Interviewer: A histidine sits beside a glutamate in a loop of our target, a rhodanese-like domain-containing protein from Marivirga.

The target sequence is MPNYKNLTIQEFDQGIKENPEAIILDVRTPSEFASGHLEHAVNAPNISEAISSLDPEKEYFVHCRVGGRSAVTAQYLSMKGFKNINNLNDSIDNTSLKLHKSSVKVA

The starting nanobody is QVQLQESGGGLVQPGGSLRLSCAASGRTSGSYAMGWFRQAPGKGREFVASIDGIFGTTDYTDSVKGRFTISRDNAKNTMYLQMNNLKPEDTATYYCARSKGYGYSSDESDYDHWGQGTQVTVSS

In silico complex, binder last:
């Protein structure tokens, strides 16, 4: 049984504001991340390689471009015993939060 | 309280190398992202490099790619900037900084703790 929440963009943005210690996982490609990402987000395009570095006790906000890749990631984390996972079931383009660009140009 | 202290600056000839260190003390728990910025005389402070707090993933400004390497040693609460093949345009005061969050960032507004700076001068 998956144990993650699907959030609207309003719930997602509000949840991030309420918990500055939460980890924001951006599971898009590095190129997508570099072109614009949420403040403080961590790029995790391959969750199976990243999971050993993640604290299962933290609150997570997971997103991709439109919700598909992030739902797969959220389910994977839930199956690995992570208990506080929030998936964005919406386009990140609808966020009211500020986006930052990386200085790295990905070819 | 988190306090950051840079060291390792100095005078070096073009083509030379320096390693900067940024020692963190005080409340250092958590895996926050960290970065290096620099400011040349008469210019604004500009991004050099950043390392995320979770995966150690790095971001660099284009002019230093292939020459500078950011790294961290979490056991020592110390971040490093290895600077190779230094050029006169690298002359600046270098600042280390700690982010409010975990992901790397080139935006100085994402950083809430700053060191006092260390001078790097590249001159023949």
């Amino acid at each position: 049984m998956p144990n993650y929440k699907n959030l609207t963009i309003q719930e997602f943005d509000q949840g991030i504001k309420e918990n500055p210690e939460a980890i924001i996982l951006d599971v898009r490609t590095p190129s997508e991340f570099a072109s614009g990402h949420l403040e403080h987000a961590v790029n995790a395009p391959n969750i199976s390689e990243a999971i050993s570095s993640l604290d299962p006790e933290k609150e997570y906000f997971v997103h991709c471009r439109v919700g598909g890749r992030s739902a797969v990631t959220a389910q994977y984390l839930s199956m690995k015993g992570f208990k506080n996972i929030n998936n964005l079931n919406d386009s990140i383009d609808n966020t009211s939060l500020k986006l930052h660009k990386s200085s790295v140009k990905v070819a | 309280q988190v306090q950051l202290q840079e060291s390792g600056g100095g005078l070096v000839q073009p083509g030379g190398s320096l390693r900067l260190s940024c020692a963190a003390s005080g409340r250092t728990s958590g895996s926050y992202a960290m970065g290096w910025f620099r400011q040349a005389p008469g210019k604004g402070r500009e991004f050099v490099a950043s390392i995320d707090g979770i995966f150690g993933t790095t971001d660099y400004t284009d002019s230093v790619k292939g020459r500078f390497t950011i790294s961290r040693d979490n056991a020592k609460n110390t971040m490093y900037l290895q600077m190779n093949n230094l050029k006169p345009e690298d002359t600046a005061t270098y600042y280390c900084a700690r982010s409010k969050g975990y992901g790397y960032s080139s935006d100085e507004s994402d950083y809430d703790h700053w060191g006092q700076g260390t001078q790097v001068t590249v001159s023949s």

How does the binder meet that histidine?

Designer: Its CDR3 loop lies against that residue, target H40, and hydrogen bonds to its backbone. CDR2 covers a largely nonpolar patch around target V42 and also reaches target S103, while CDR1 meets target E21. All structures and binding outcomes here are computed predictions, not measurements.

Interviewer: The first trial is I54A in the binder's CDR2. Does it leave binding intact?

Designer: No, it impairs predicted binding, so the starting design remains the current lead. The isoleucine rests against target I23 and S53, whereas the alanine variant has no reliable placement. Alanine is probably too short to cover that surface.

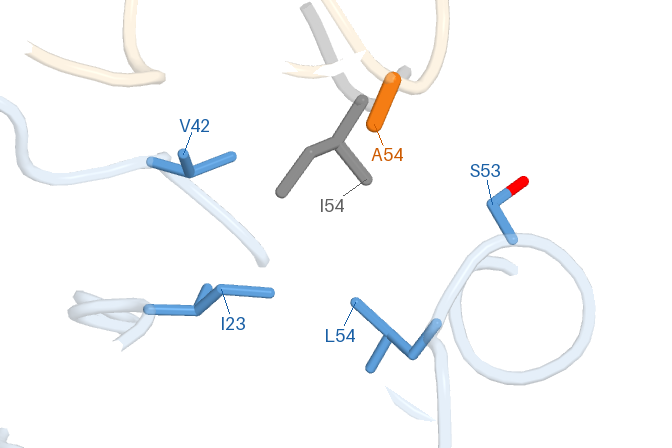
I54A laid onto the earlier pose, with the old side chain gray, the new one orange, and target I23, V42, S53 and L54 blue. The close-ups each come from a single predicted structure, whose polar contacts are dashed; only those that persist from model to model count as bonds in the text.

Interviewer: Judge the CDR3 variant with S99R, S106I, D107E and D110E: does binding drop?

Designer: Yes, it is predicted to drop. In the current lead, binder S99 grazes target H40, S106 hydrogen bonds to the backbone of target K101, and both aspartates bond to target H100. The variant's position is uncertain, and no single mutation can be blamed.

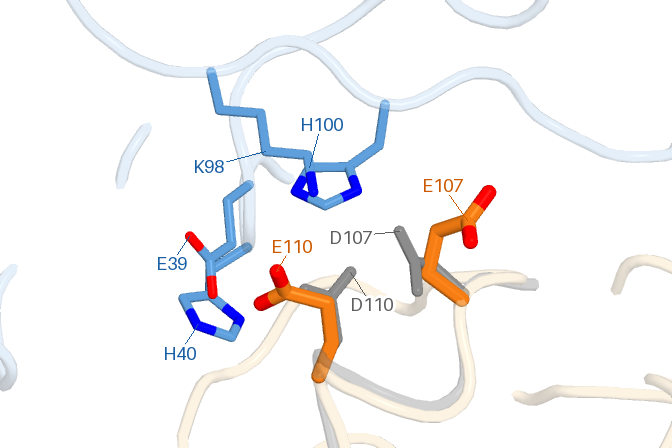
D110E and D107E laid onto the earlier pose, near target E39, H40, K98 and H100.

Interviewer: Where does the combination of Y32W, T57D, Y102H and D110E stand relative to the current lead?

Designer: Far ahead in predicted binding, and all four mutations carry forward. In CDR1, W32 lays its broad ring against target E21, where tyrosine made a hydrogen bond. In CDR2, D57 brushes target N43, where threonine had no steady contact. In CDR3, H102 still packs against target I23, but exchanges tyrosine's bonds to target E21 and K58 for one to the E21 backbone.

Binder E110 stays beside target E39 and trades a hydrogen bond to target H100 for one to H40, plus a salt bridge with target K98. Its extra reach plausibly helps, but this trial cannot divide the credit. Elsewhere, binder D52 gains packing with target V42 and binder S105 bonds to target E39, while binder I54, G101 and Y104 each give up some contact.

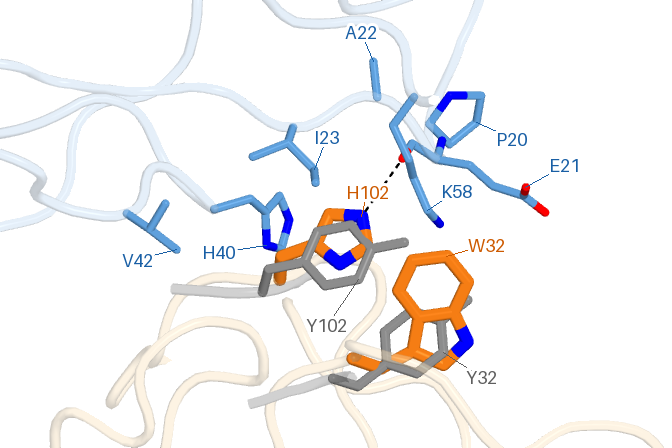
Y102H and Y32W, with target residues including E21, I23 and K58.

Interviewer: Does I54M leave binding intact?

Designer: No, it severely impairs predicted binding. Binder I54 now nestles against target I23 and V42, and with methionine no dependable arrangement emerges. A flexible, unbranched chain may fit poorly here despite being hydrophobic.

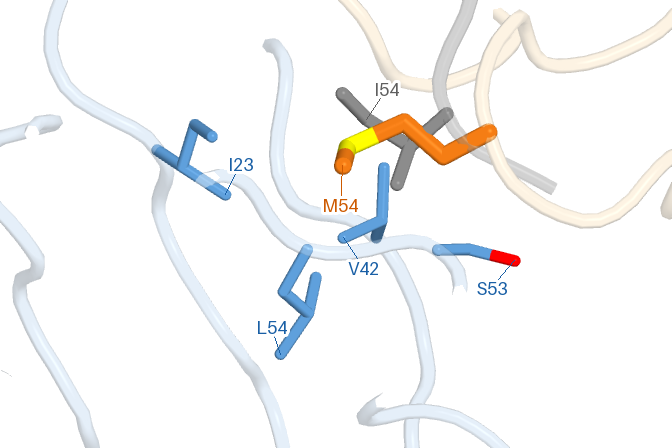
I54M beside target I23, V42, S53 and L54.

Interviewer: Judge its CDR2 neighbour, F55I: does binding drop?

Designer: Yes, it drops sharply in the prediction. The phenylalanine spreads across target V42, A44, A50, S53 and L54, while the variant cannot be placed with confidence. Isoleucine probably cannot replace the ring's broad, flat surface.

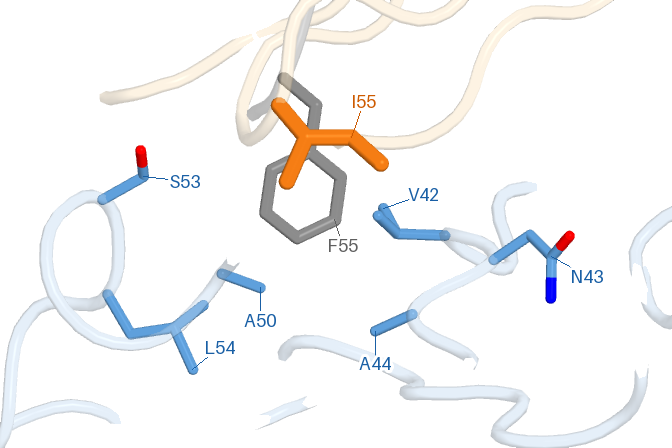
F55I among target V42, N43, A44, A50, S53 and L54.

Interviewer: Where does the variant with I54V, D59T, G101E and Y104L stand?

Designer: Far behind the current lead, as computed. Besides shortening binder I54, it replaces D59, which hydrogen bonds to target S103 and V104, G101, which skims target H40, and Y104, which bonds to target S102. The new contacts are unresolved, so the cause could lie in CDR2, CDR3 or both.

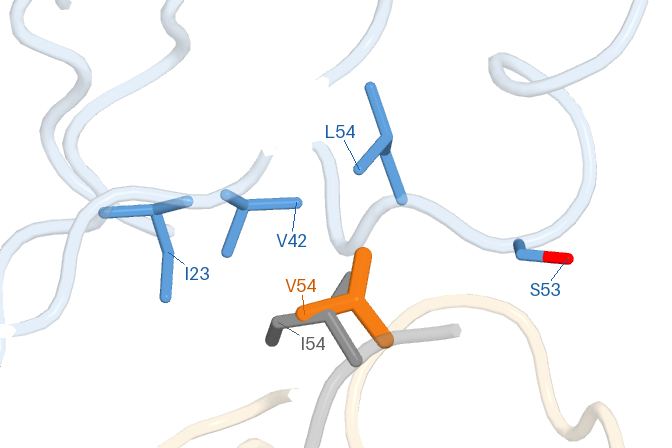
I54V beside target I23, V42, S53 and L54.

Interviewer: Does S105T, in CDR3, leave binding intact?

Designer: Yes, and it improves predicted binding, so it joins the current lead. Serine hydrogen bonds to target E39, and threonine keeps that bond while adding one to target H100. Its extra methyl group may steady the hydroxyl in a useful orientation.

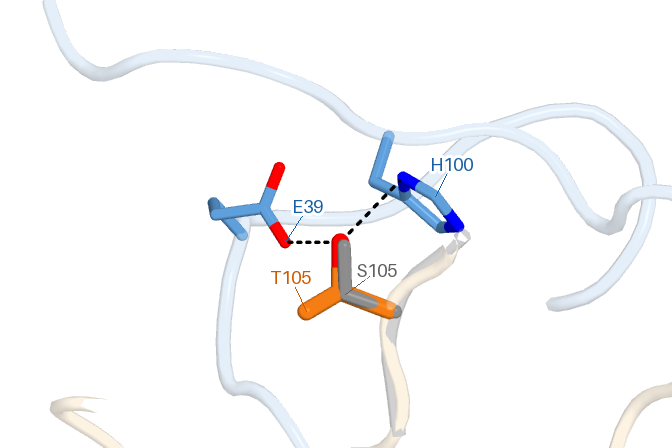
S105T with target E39 and H100.

Interviewer: Judge E110L: does binding drop?

Designer: Yes, modelled binding falls steeply. Leucine packs against target E39 and H40, but lacks glutamate's hydrogen bond to H40 and salt bridge with target K98. Binder T105 also loses its bond to target E39. Those polar interactions seem worth more than relief from having two negative charges close together.

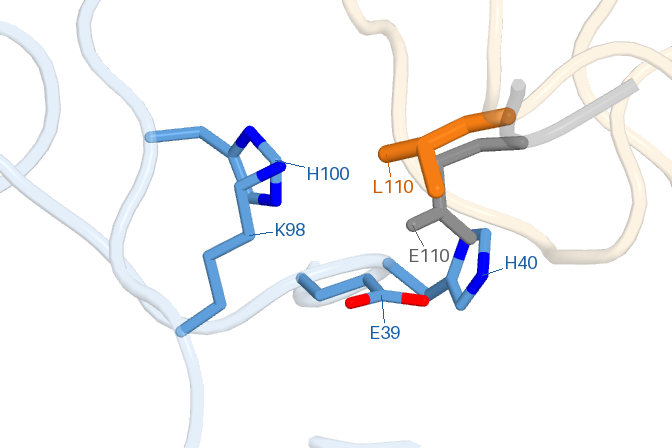
E110L near target E39, H40, K98 and H100.

Interviewer: Where do D59W, G101S, Y104K and D107T together leave the design?

Designer: Far behind the current lead in predicted binding. Beforehand, binder D59 bonds to the backbone of target S103 and binder D107 forms a salt bridge with target K98, while G101 and Y104 make only glancing contact. Afterwards there is no trustworthy pose. Removing the acids may matter, but neither is tested alone here.

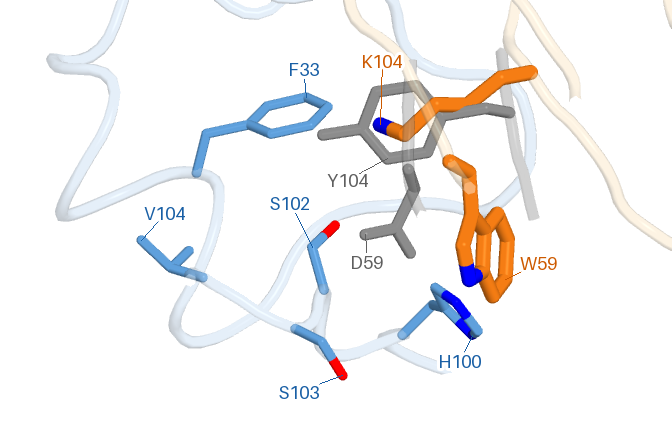
D59W and Y104K with target F33, H100, S102, S103 and V104.

Interviewer: Does combining I54L, F55Q, D59N and G103K leave binding intact?

Designer: No, it is expected to impair binding badly. In the current lead, I54 and F55 cover the nonpolar patch, D59 bonds to target S103, and binder G103 pairs backbone to backbone with target H40. The variant finds no clear position. Polar glutamine may suit the patch poorly and lysine may crowd the backbone pairing, but the effects cannot be separated.

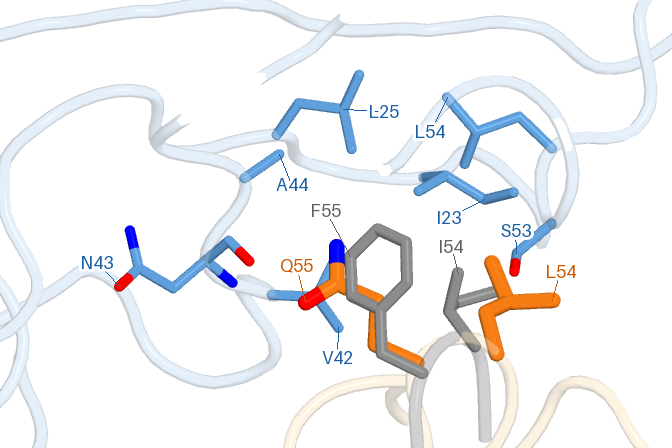
F55Q and I54L laid onto the earlier pose, with target residues including I23, V42, A44 and L54.

Interviewer: Judge D57W, in CDR2: does binding drop?

Designer: Yes, the predicted drop is large. Aspartate only brushes target N43, whereas tryptophan hydrogen bonds to that residue's backbone. The contacts do not explain the loss.

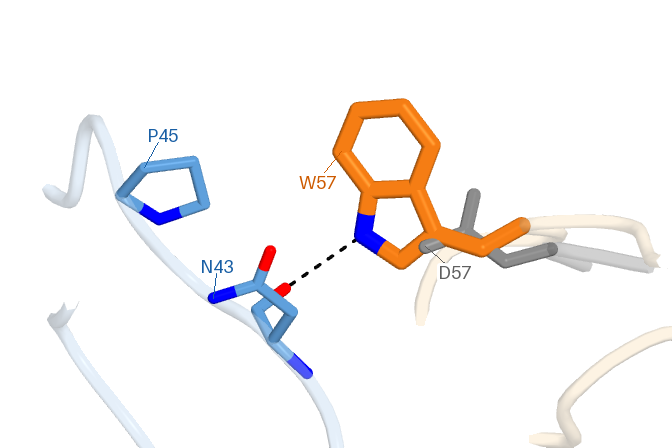
D57W beside target N43 and P45.

Interviewer: Where does E110Y stand relative to the current lead?

Designer: Far behind, by prediction. Tyrosine lies against target E39 and H40, but the H40 hydrogen bond and the salt bridge to target K98 disappear, as does binder T105's bond to target H100. As with leucine, packing appears a poor substitute for the carboxylate.

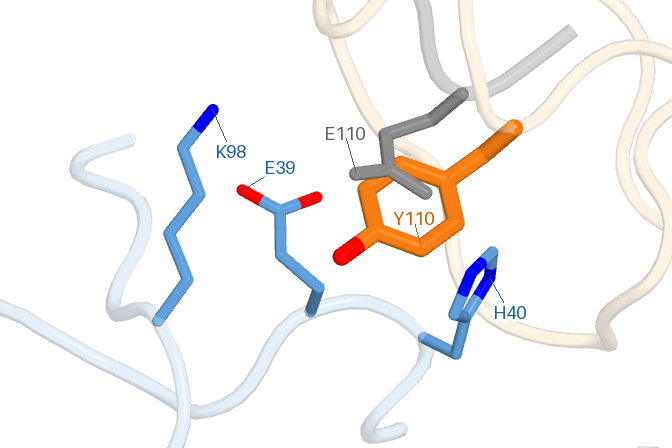
E110Y near target E39, H40 and K98.

Interviewer: Does G101F, in CDR3, leave binding intact?

Designer: No, it greatly weakens computed binding. Phenylalanine presses against target H40, which glycine hardly reaches. However, binder T105 loses its bonds to target E39 and H100, and binder D107 loses its salt bridge with target K98. Making room for the ring probably displaces the rest of the loop.

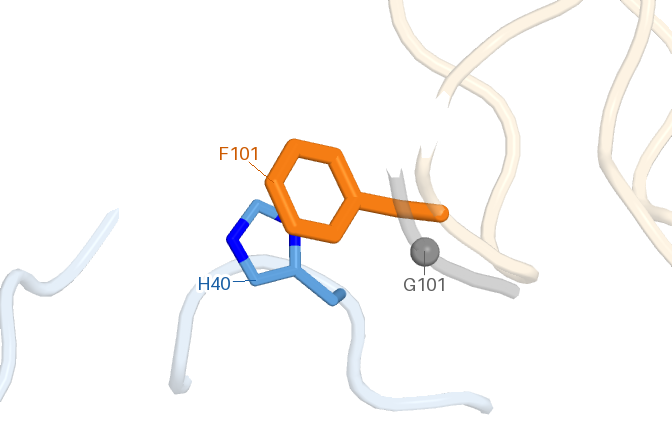
G101F beside target H40.

Interviewer: Judge D59E, in CDR2: does binding drop?

Designer: No, predicted binding climbs, and E59 enters the current lead. Aspartate bonds to the backbone of target S103, while glutamate bonds to target H100 instead, and binder T105 gives up its own bond to that histidine. The longer acid may be the better partner for it.

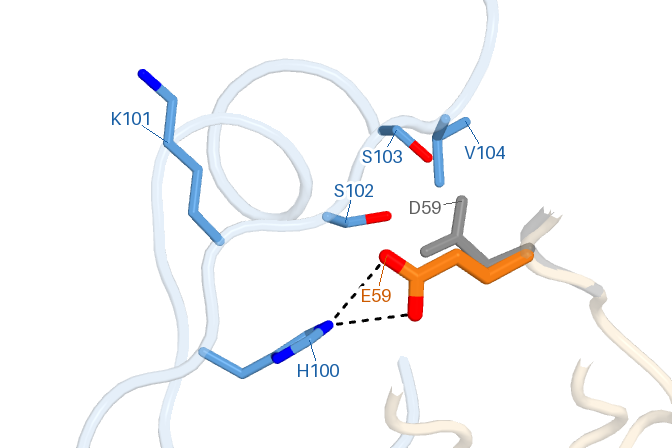
D59E with target H100, K101, S102, S103 and V104.

Interviewer: Where does the variant with E59Y, H102W, S106Q and D107E stand?

Designer: Far behind the current lead in modelled binding. Binder Y59 exchanges the bond to target H100 for packing against target F33 and K105. Binder W102 keeps histidine's contacts and adds target K58, while Q106, like serine, hardly engages. Binder positions 107 and 110 both lose their salt bridges to target K98. A new bridge from binder D57 to target K105 apparently fails to compensate, though no mutation is isolated.

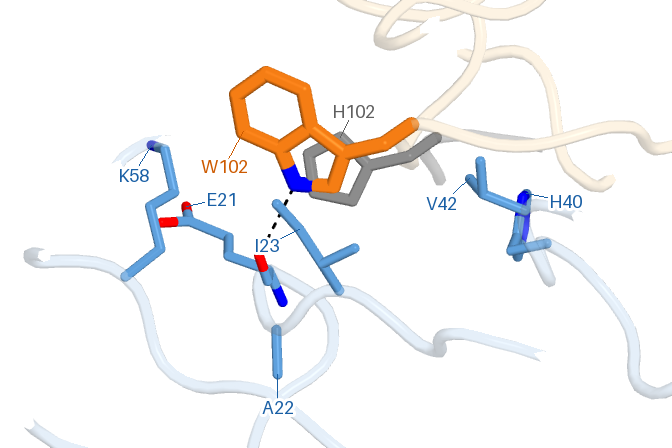
H102W with target residues including E21, I23 and K58.

Interviewer: Do W32R, K100T, D107E and E110N together leave binding intact?

Designer: No, predicted binding suffers heavily. Binder R32 replaces packing against target E21 with a salt bridge, and binder T100 hydrogen bonds to target H40, which lysine only grazed. Binder N110 bonds to target E39 rather than H40, while T105 loses its E39 bond. Neither E107 nor N110 bridges to target K98, which may outweigh the gains, though the blame cannot be assigned.

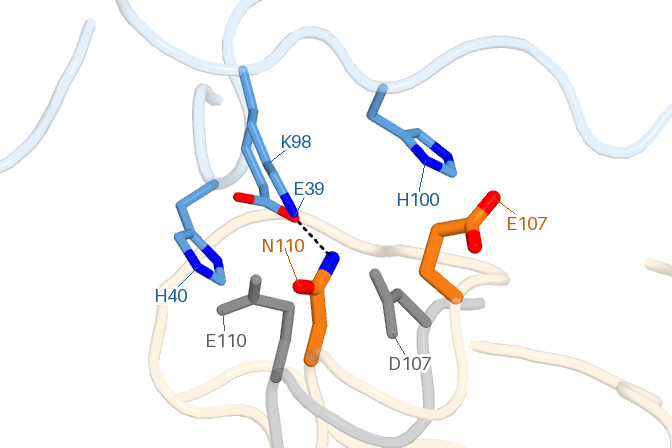
E110N and D107E near target E39, H40, K98 and H100.

Interviewer: Judge E59S, G101S, H102T and E110N together: does binding drop?

Designer: Yes, it is predicted to fall a long way. These mutations replace the side chains bonding to target H100, E21, H40 and K98, and enlarge the glycine beside H40. The resulting complex is too uncertain to show which change matters.

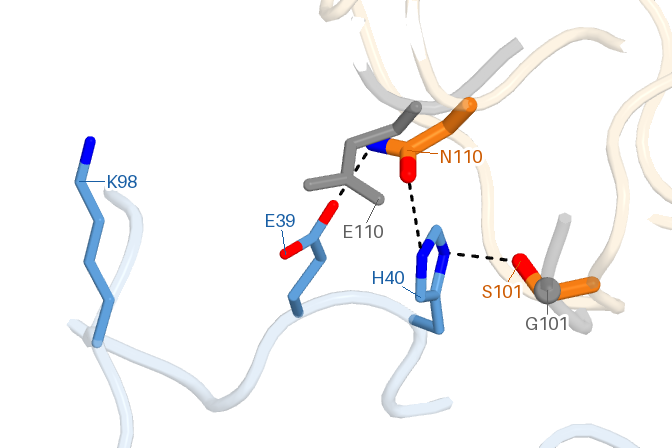
E110N and G101S with target E39, H40 and K98.

Interviewer: Where does E110P stand?

Designer: Far behind the current lead, as predicted. Proline retains packing against target E39 and H40 but loses the H40 hydrogen bond and the K98 salt bridge. CDR2 contacts change too: D52, F55 and E59 lose interactions with target V42, N43 and H100 respectively, although D57 gains a bridge to target K105. Proline's rigid backbone may compound the missing charge.

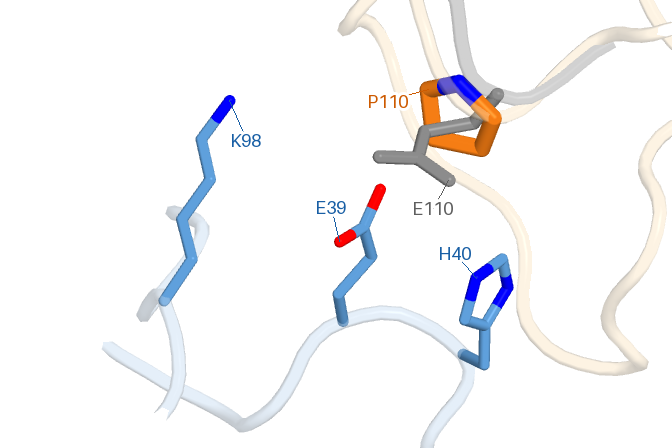
E110P near target E39, H40 and K98.

Interviewer: Does I54F leave binding intact?

Designer: No, it strongly impairs predicted binding. The ring keeps isoleucine's contacts with target I23 and V42 and extends to target S53 and L54. But binder F55 loses its packing against target S53, and binder Y104 against target S102. The larger residue may intrude on its neighbour's space, again suggesting that this position depends on shape.

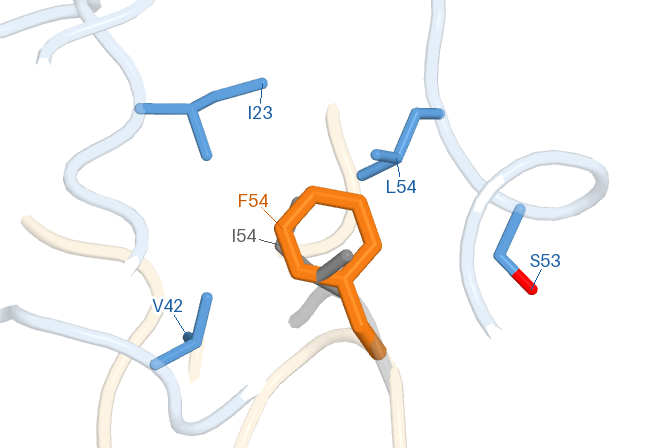
I54F beside target I23, V42, S53 and L54.

Interviewer: Which design is best overall?

Designer: The one carrying Y32W, T57D, D59E, Y102H, S105T and D110E. It is predicted to bind far better than the start, with a confidently modelled interface.

Its sequence is QVQLQESGGGLVQPGGSLRLSCAASGRTSGSWAMGWFRQAPGKGREFVASIDGIFGDTEYTDSVKGRFTISRDNAKNTMYLQMNNLKPEDTATYYCARSKGHGYTSDESEYDHWGQGTQVTVSS

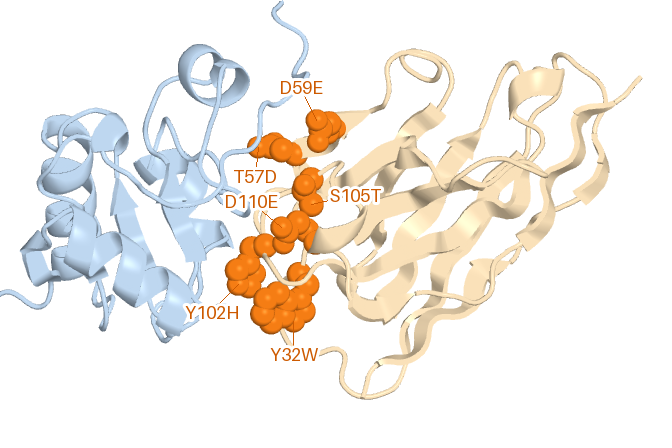
The whole final complex, with the target pale blue, the binder pale orange, and side chains that differ from the start as orange spheres.

Interviewer: What does this target want from a binder?

Designer: In CDR2, the predictions favor branched isoleucine at 54 against target I23 and V42, phenylalanine at 55 across the adjoining nonpolar patch, and glutamate at 59 reaching target H100.

In CDR3, they favor glutamate at 110 to engage target H40 and K98, and threonine at 105 to bond with target E39. Glycine at 101 appears to leave room for those interactions. Binder D107 bridging to target K98, G103 pairing with the target H40 backbone, and W32 and H102 meeting target E21 also belong to the favored interface, though those positions change only in groups.

The predictions argue against reshaping binder 54 or 55, removing the charge at 110, or putting a bulky ring at 57 or 101. An added contact is best judged alongside whatever the rest of the binder gives up to make it.